Student: The target is ferredoxin from Actinomycetes.

Target sequence: MTYVIAEPCIDVLDRACVEECPVDCIYEGGRALYIHPDECVDCGACEPVCPVEAIFYEDDLPERWSVFTDDNARFFAEPLPGAAAPLGSPGGAAKVGRLAVDTPLVAGHPRPTTLTGEGT

Starting minibinder: NKIKRFYRFYYLDKKNIKRNLDYAEESPELKRILEEMDEVLEDFYYFLKNSSDIEELEEYYEEVMEIRKDYLRRAVRIIERIRRRRRRQ

Co-folded model of the target and the binder:
């Protein structure tokens, strides 16, 4: 089993969870953070420190966000935009740094509407 | 607000400890480590319920977080060993 970063992380990326992860399995894309499901050891250290409450144990993930279980895994198992091969399992996020790309699900997620001029 | 955050921390860490007791059936050492941290969390919860001094609560929270760092290091070492053993079946 694993922990999953869900929708509330998109466009927030607080990173407190990264500092708390004792195995460094939380990776930074462009718009979100992603937990490596095979590197995660189920310690739960990351969950209470997220200020937007975006992190859940897989079995506790709200149904409305169930797609994020597979989406966190896709970040590692499938080639990201511009890459010839999947990221795989680097053995620590510090080894790769910020990747500045996202899964299709996250990349397609609507951006906050405050920049569209509503209310001006 | 800080008080709500302290209660959320307590409840989530208690839940995580309870879930990790499944691993503790395979390791008396892990069981002791989880029970020690459980007591630390219970002492924090008691203080949280009975204090109105935000500065003291924050100081206590920071002390708990330092203890938690050591607890996690010790617990994760054992959990990783158990997870590797289970995958080899």
């Amino acid at each position: 089993m694993t922990y999953v970063i869900a929708e509330p992380c998109i466009d927030v990326l607080d990173r407190a969870c990264v500092e708390e992860c004792p195995v460094d399995c939380i990776y930074e894309g462009g718009r979100a953070l992603y937990i490596h499901p095979d590197e995660c050891v189920d310690c739960g250290a990351c969950e209470p420190v997220c200020p937007v409450e975006a992190i859940f144990y897989e079995d506790d993930l709200p149904e409305r966000w169930s797609v994020f279980t597979d989406d966190n895994a896709r970040f590692f198992a499938e080639p990201l935009p511009g890459a010839a091969a999947p990221l795989g399992s680097p053995g620590g996020a510090a080894k790769v740094g910020r990747l500045a790309v996202d899964t299709p699900l996250v990349a397609g997620h609507p951006r906050p509407t405050t920049l569209t001029g509503e209310g001006t | 607000n800080k008080i709500k955050r302290f209660y959320r921390f307590y409840y989530l860490d208690k839940k995580n400890i309870k879930r990790n007791l499944d691993y503790a059936e395979e390791s008396p050492e892990l069981k002791r480590i989880l029970e020690e941290m459980d007591e630390v969390l219970e002492d924090f919860y008691y203080f949280l319920k009975n204090s109105s001094d935000i500065e003291e609560l924050e100081e206590y929270y920071e002390e708990v977080m330092e203890i938690r760092k050591d607890y996690l290091r010790r617990a994760v070492r054992i959990i990783e060993r158990i997870r590797r053993r289970r995958r080899r079946q």

The structures and binding changes here all come from computer prediction, not from lab measurement.

Do the binder swaps R19Q and Y23F undermine what the starting sequence does well?

Tutor: Yes, binding is predicted to weaken. In helix 1, R19 reaches the target's Y3, Y57 and D42 backbone, whereas the shorter, neutral glutamine keeps only the hydrogen bond to Y3. F23 loses tyrosine's faint contact with target D42. Either loss could contribute, so the parent sequence stays.

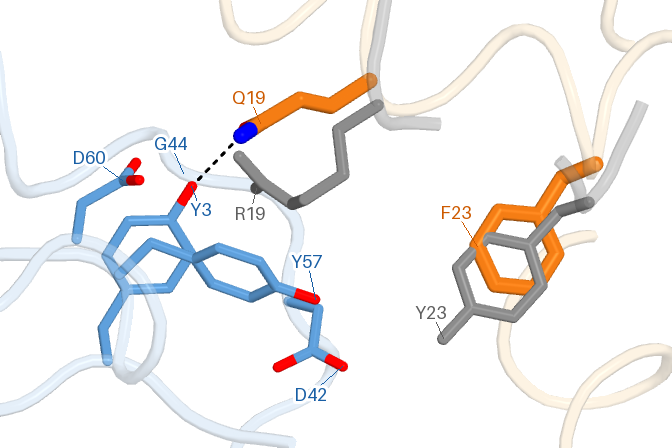
R19Q and Y23F near target Y3, D42 and Y57, with old side chains gray, new ones orange and target residues blue. Throughout, dashed lines are the polar contacts of just the one model drawn; the text goes by what most predictions agree on, which may be fewer bonds.

Student: Does the variant with N20L, D70Y and R83K bind more tightly?

Tutor: Yes, it is predicted to. L20 trades a backbone hydrogen bond for packing against target D42. In helix 3, K83 keeps arginine's contacts with the target's C40, V41 and D42 and also reaches the M1 backbone. Position 70 makes no lasting contact either way. Binder R19 also gains a salt bridge to target D60. No swap can take sole credit, and all three enter the parent sequence.

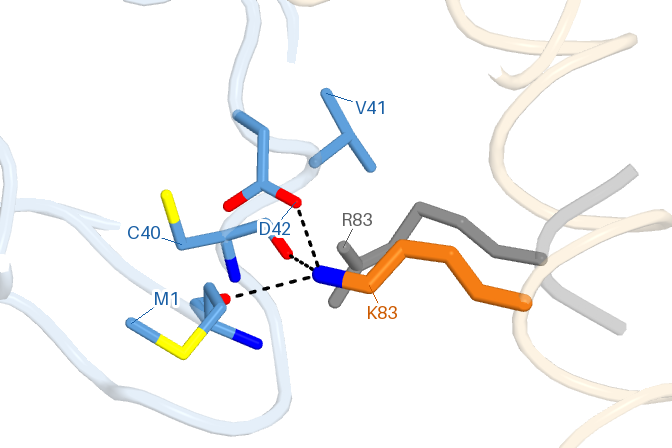
R83K beside target M1, C40, V41 and D42.

Student: Would R19N with K83L hurt binding?

Tutor: Yes, it's predicted to hurt badly. N19 still touches target Y57 but loses the Y3 hydrogen bond and D60 salt bridge, while L83 loses contact altogether. Removing positive charges that face an acidic surface is a plausible cause.

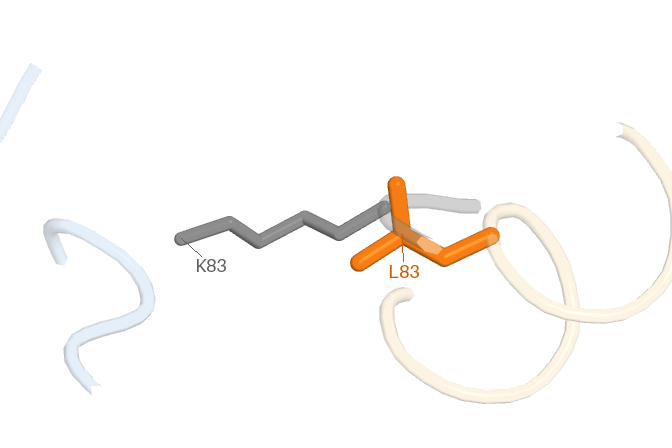
K83L, with the old binder laid onto the new pose and no target residue close enough to draw.

Student: Do L20K, R68L and E80D make the binder stick better?

Tutor: No, predicted binding is much worse. K20 exchanges packing against target D42 for a hydrogen bond to the C43 backbone. L68 loses arginine's light touch on the target's C43 to A45 loop, and the shorter D80 no longer reaches V41. Binder R19 also loses target Y3. Added positive charge at 20 does not rescue this combination.

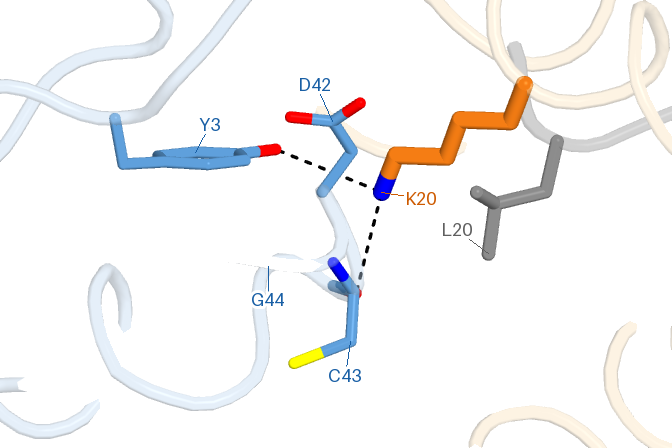
L20K near target Y3, D42, C43 and G44.

Student: Do R8F, L12R and Y23I undermine the parent sequence?

Tutor: Yes, severely, in the prediction, and the binder sits differently. R8's salt bridge to target E53, L12's packing against E47 and P48, and Y23's hydrogen bond to D42 all vanish. F8 instead meets target M1, R12 bonds with residues including T2 and D42, and I23 grazes V23. These new contacts apparently cannot replace the old arrangement.

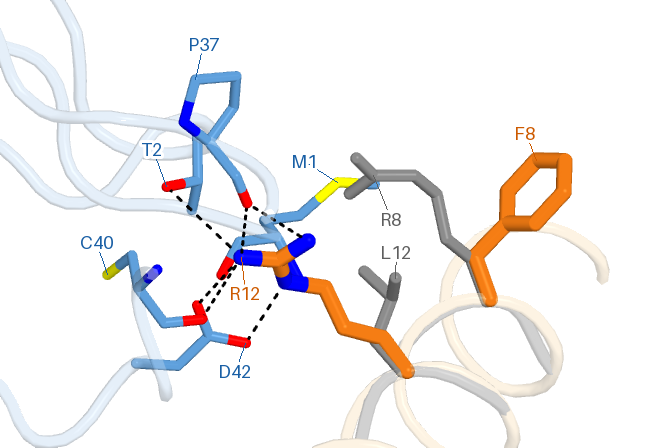
L12R and R8F near target M1, T2 and D42, with the old binder laid onto the new pose.

Student: Does the N16W and R19K variant bind more tightly?

Tutor: No, it is predicted to be far weaker, with no reliable placement. In the parent sequence, N16 hydrogen-bonds to the target's Y3 and C43 backbone. Tryptophan may be too bulky there, and lysine may not reproduce R19's bonding, but both are inferences.

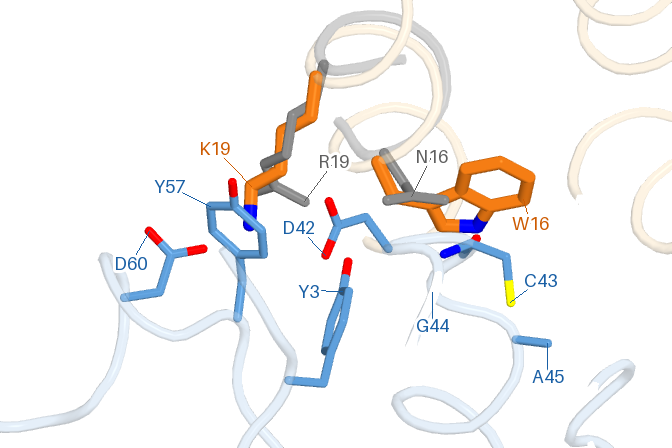
R19K and N16W near target Y3, C43 and D60, with the variant laid onto the earlier pose.

Student: Would K2L with N16S hurt?

Tutor: No, it should help, according to the prediction. S16 gives up target Y3 but keeps the C43 backbone hydrogen bond, and binder R68 settles against target A45. Position 2 has no lasting contact before or after. A smaller polar residue may fit the loop better, though its effect isn't isolated. Both swaps join the parent sequence.

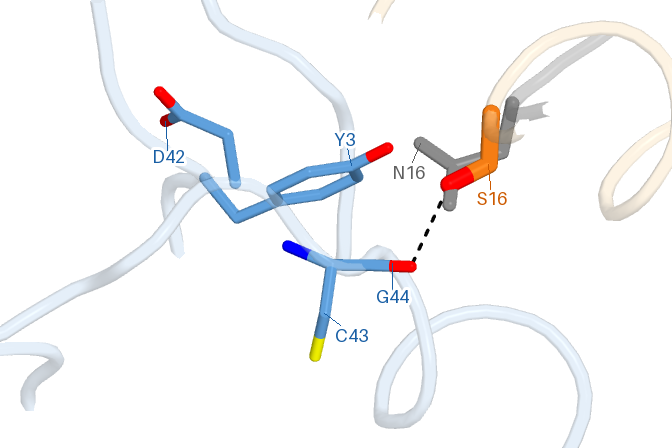
N16S near target Y3, C43 and G44.

Student: Do R8K and L20P improve binding?

Tutor: No, predicted binding falls sharply. K8 preserves the salt bridge to target E53, but P20 only skims D42 and C43, where leucine rested. Binder K83 also loses its salt bridge to target D42. Proline lacks the backbone hydrogen a helix needs, making it the likelier culprit.

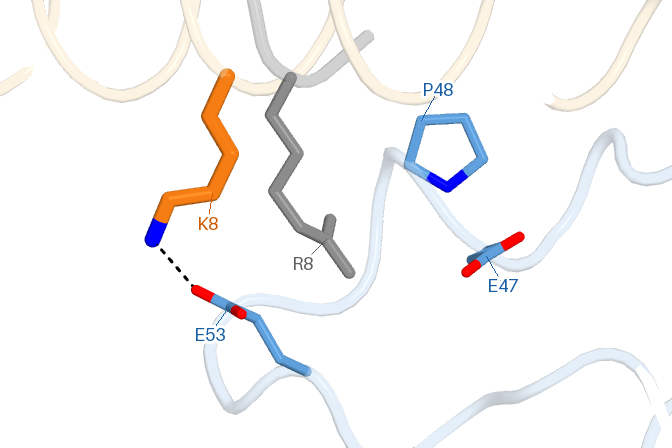
R8K near target E47, P48 and E53.

Student: Do F9P and L12I undermine the interface?

Tutor: Yes, the prediction is weaker. P9 still meets target P48, and I12 still meets E47 and P48, so the contacts don't explain it. Both new residues are generally less comfortable in a helix, which may matter.

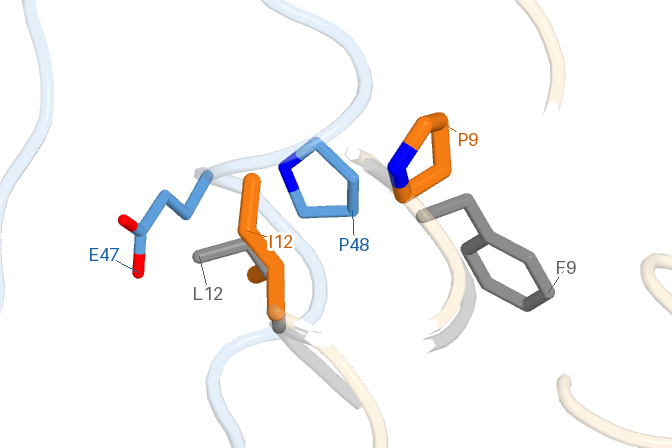
L12I and F9P beside target E47 and P48.

Student: Does the E80N and R87E variant bind more tightly?

Tutor: No, it is expected to bind far more weakly, and its position is uncertain. In the parent sequence, E80 lies against target V41 and R87 brushes D38. Shortening the first could cost packing, while reversing the second's charge could repel the aspartate.

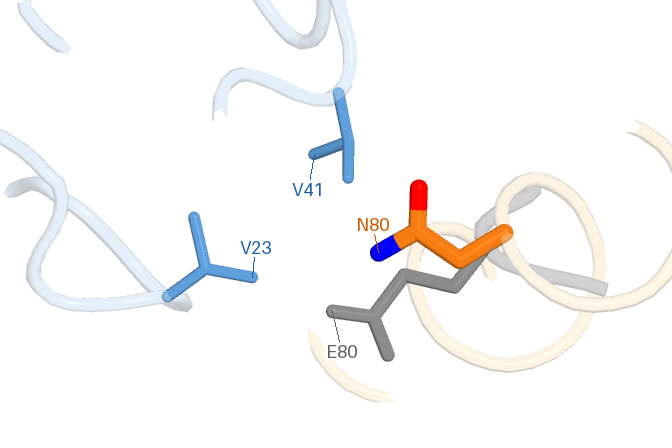
E80N near target V23 and V41, with the variant laid onto the earlier pose.

Student: Would F9E with R19M hurt?

Tutor: Yes, the predicted loss is large, and no dependable binding arrangement emerges. Glutamate puts a negative charge where F9 covered the target's nonpolar P48. Methionine is long but cannot supply R19's salt bridge to target D60. Either could be responsible.

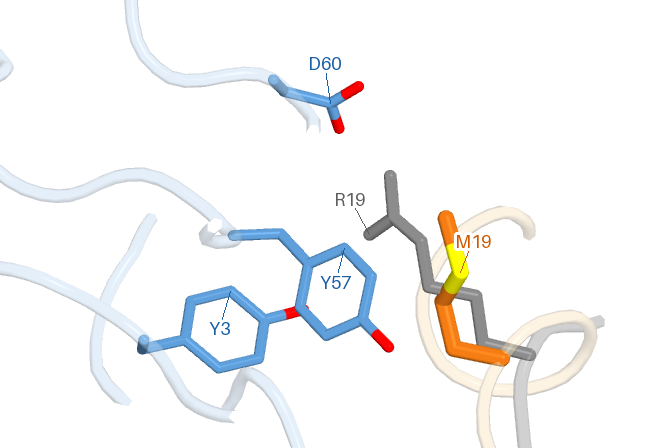
R19M near target Y3, Y57 and D60.

Student: Do K69R and V76A make it stick better?

Tutor: Yes, predicted binding improves. R69 retains the salt bridge to target E20, while A76 keeps P22 and releases V41. Binder R68 gains a hydrogen bond to the target's G44 backbone, and binder L72 meets A45. Perhaps the smaller alanine lets helix 3 nestle against this loop. The parent sequence takes both swaps.

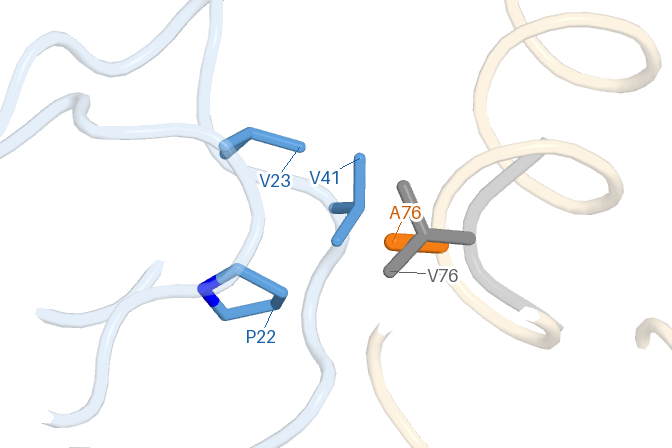
V76A near target P22, V23 and V41.

Student: Do S16N and K83F undermine the parent sequence?

Tutor: Yes, heavily, by the prediction. N16 exchanges the target's C43 backbone for Y3 and G44. F83 lies against target V41 and D42 but loses lysine's C40 hydrogen bond and D42 salt bridge. Binder R19's bridge to target D60 also goes. Since earlier parent sequences tolerated N16, I suspect position 83 more.

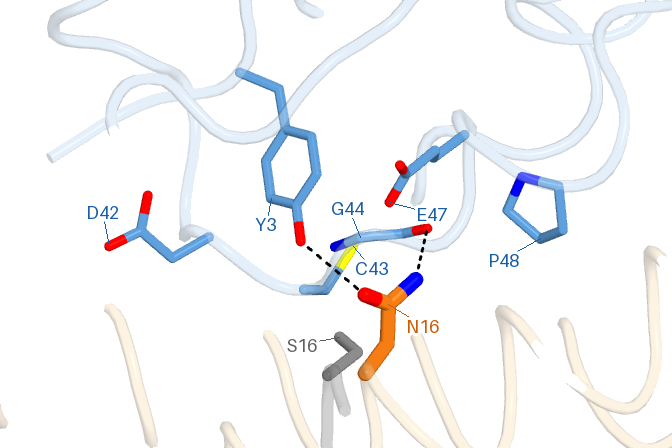
S16N near target Y3, C43 and G44.

Student: Does the L12Y and R19L variant bind more tightly?

Tutor: No, predicted binding is much weaker, without a trustworthy placement. Tyrosine may crowd the target's E47 and P48, where L12 fits. Leucine cannot make R19's polar bonds to target Y3 and D60.

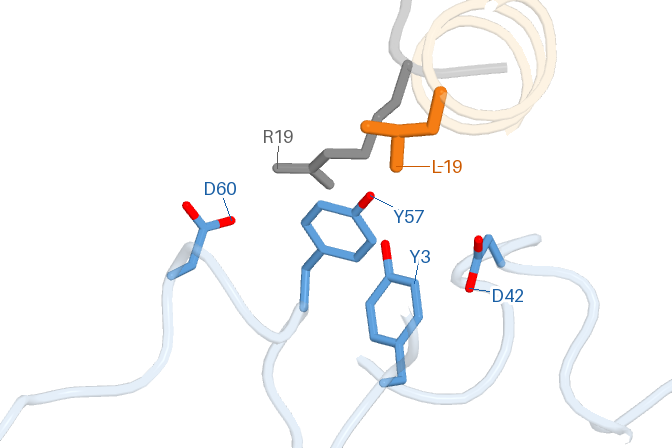
R19L near target Y3, Y57 and D60.

Student: Would R69E with L72M hurt?

Tutor: Yes, it's predicted to hurt. E69 loses the salt bridge to target E20 and now shares its charge. M72 moves from target A45 to P22 and C43, and binder R68 loses its G44 hydrogen bond. Both the charge reversal and the shifted packing may contribute.

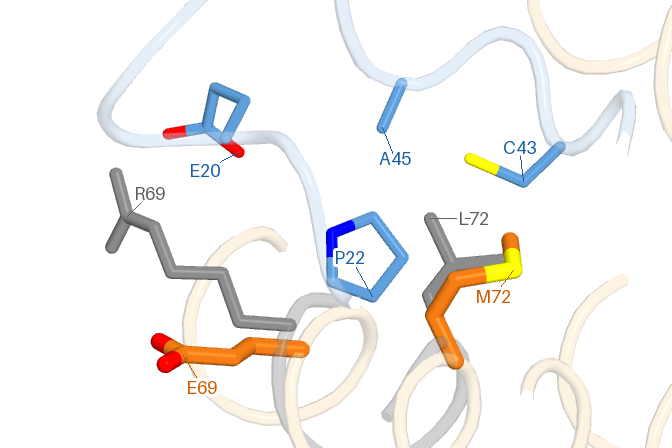
L72M and R69E near target E20, P22, C43 and A45.

Student: Do Y60K, I67L and I79L make it stick better?

Tutor: No, predicted binding stays roughly where it was. Binder positions 60 and 67 make no lasting target contact in either form. L79 keeps target V41 and adds C43, but extra contact brings no clear benefit, so the parent sequence stays.

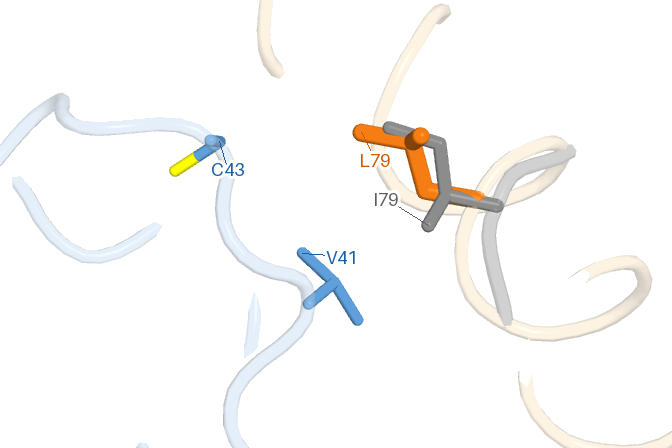
I79L beside target V41 and C43.

Student: Which design comes out best, and what does this target want?

Tutor: The best carries K2L, N16S, N20L, K69R, D70Y, V76A and R83K. It is predicted to bind far better than the start, with a confidently modelled interface.

Final sequence: NLIKRFYRFYYLDKKSIKRLLDYAEESPELKRILEEMDEVLEDFYYFLKNSSDIEELEEYYEEVMEIRRYYLRRAARIIERIKRRRRRQ

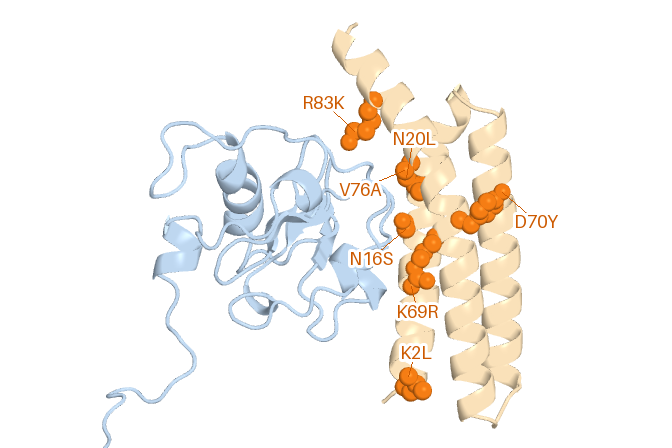
The final complex, with the target pale blue, the binder pale orange and side chains that differ from the start as orange spheres.

The predictions favor positive side chains placed opposite the target's acids: binder R8 at E53, K15 and R19 at D60, R69 at E20, and K83 at D42. Every variant replacing R19 fares worse, as do those making position 83 nonpolar, though other swaps always accompany them.

Between these charges, they favor nonpolar packing from binder F9 and L12 around target P48, and from L20, L72, a small A76 and isoleucine or leucine at 79 against the target's P22 and V41 to A45 loop. The binder's long E80 also reaches target V41, while its S16, Y23 and R68 hydrogen-bond to that loop.

They disfavor combinations that put proline in helix 1, bulky residues at 12 or 16, shorter ones at 80, or glutamate at 9, 69 or 87. Because the swaps come in groups, these preferences remain inferences.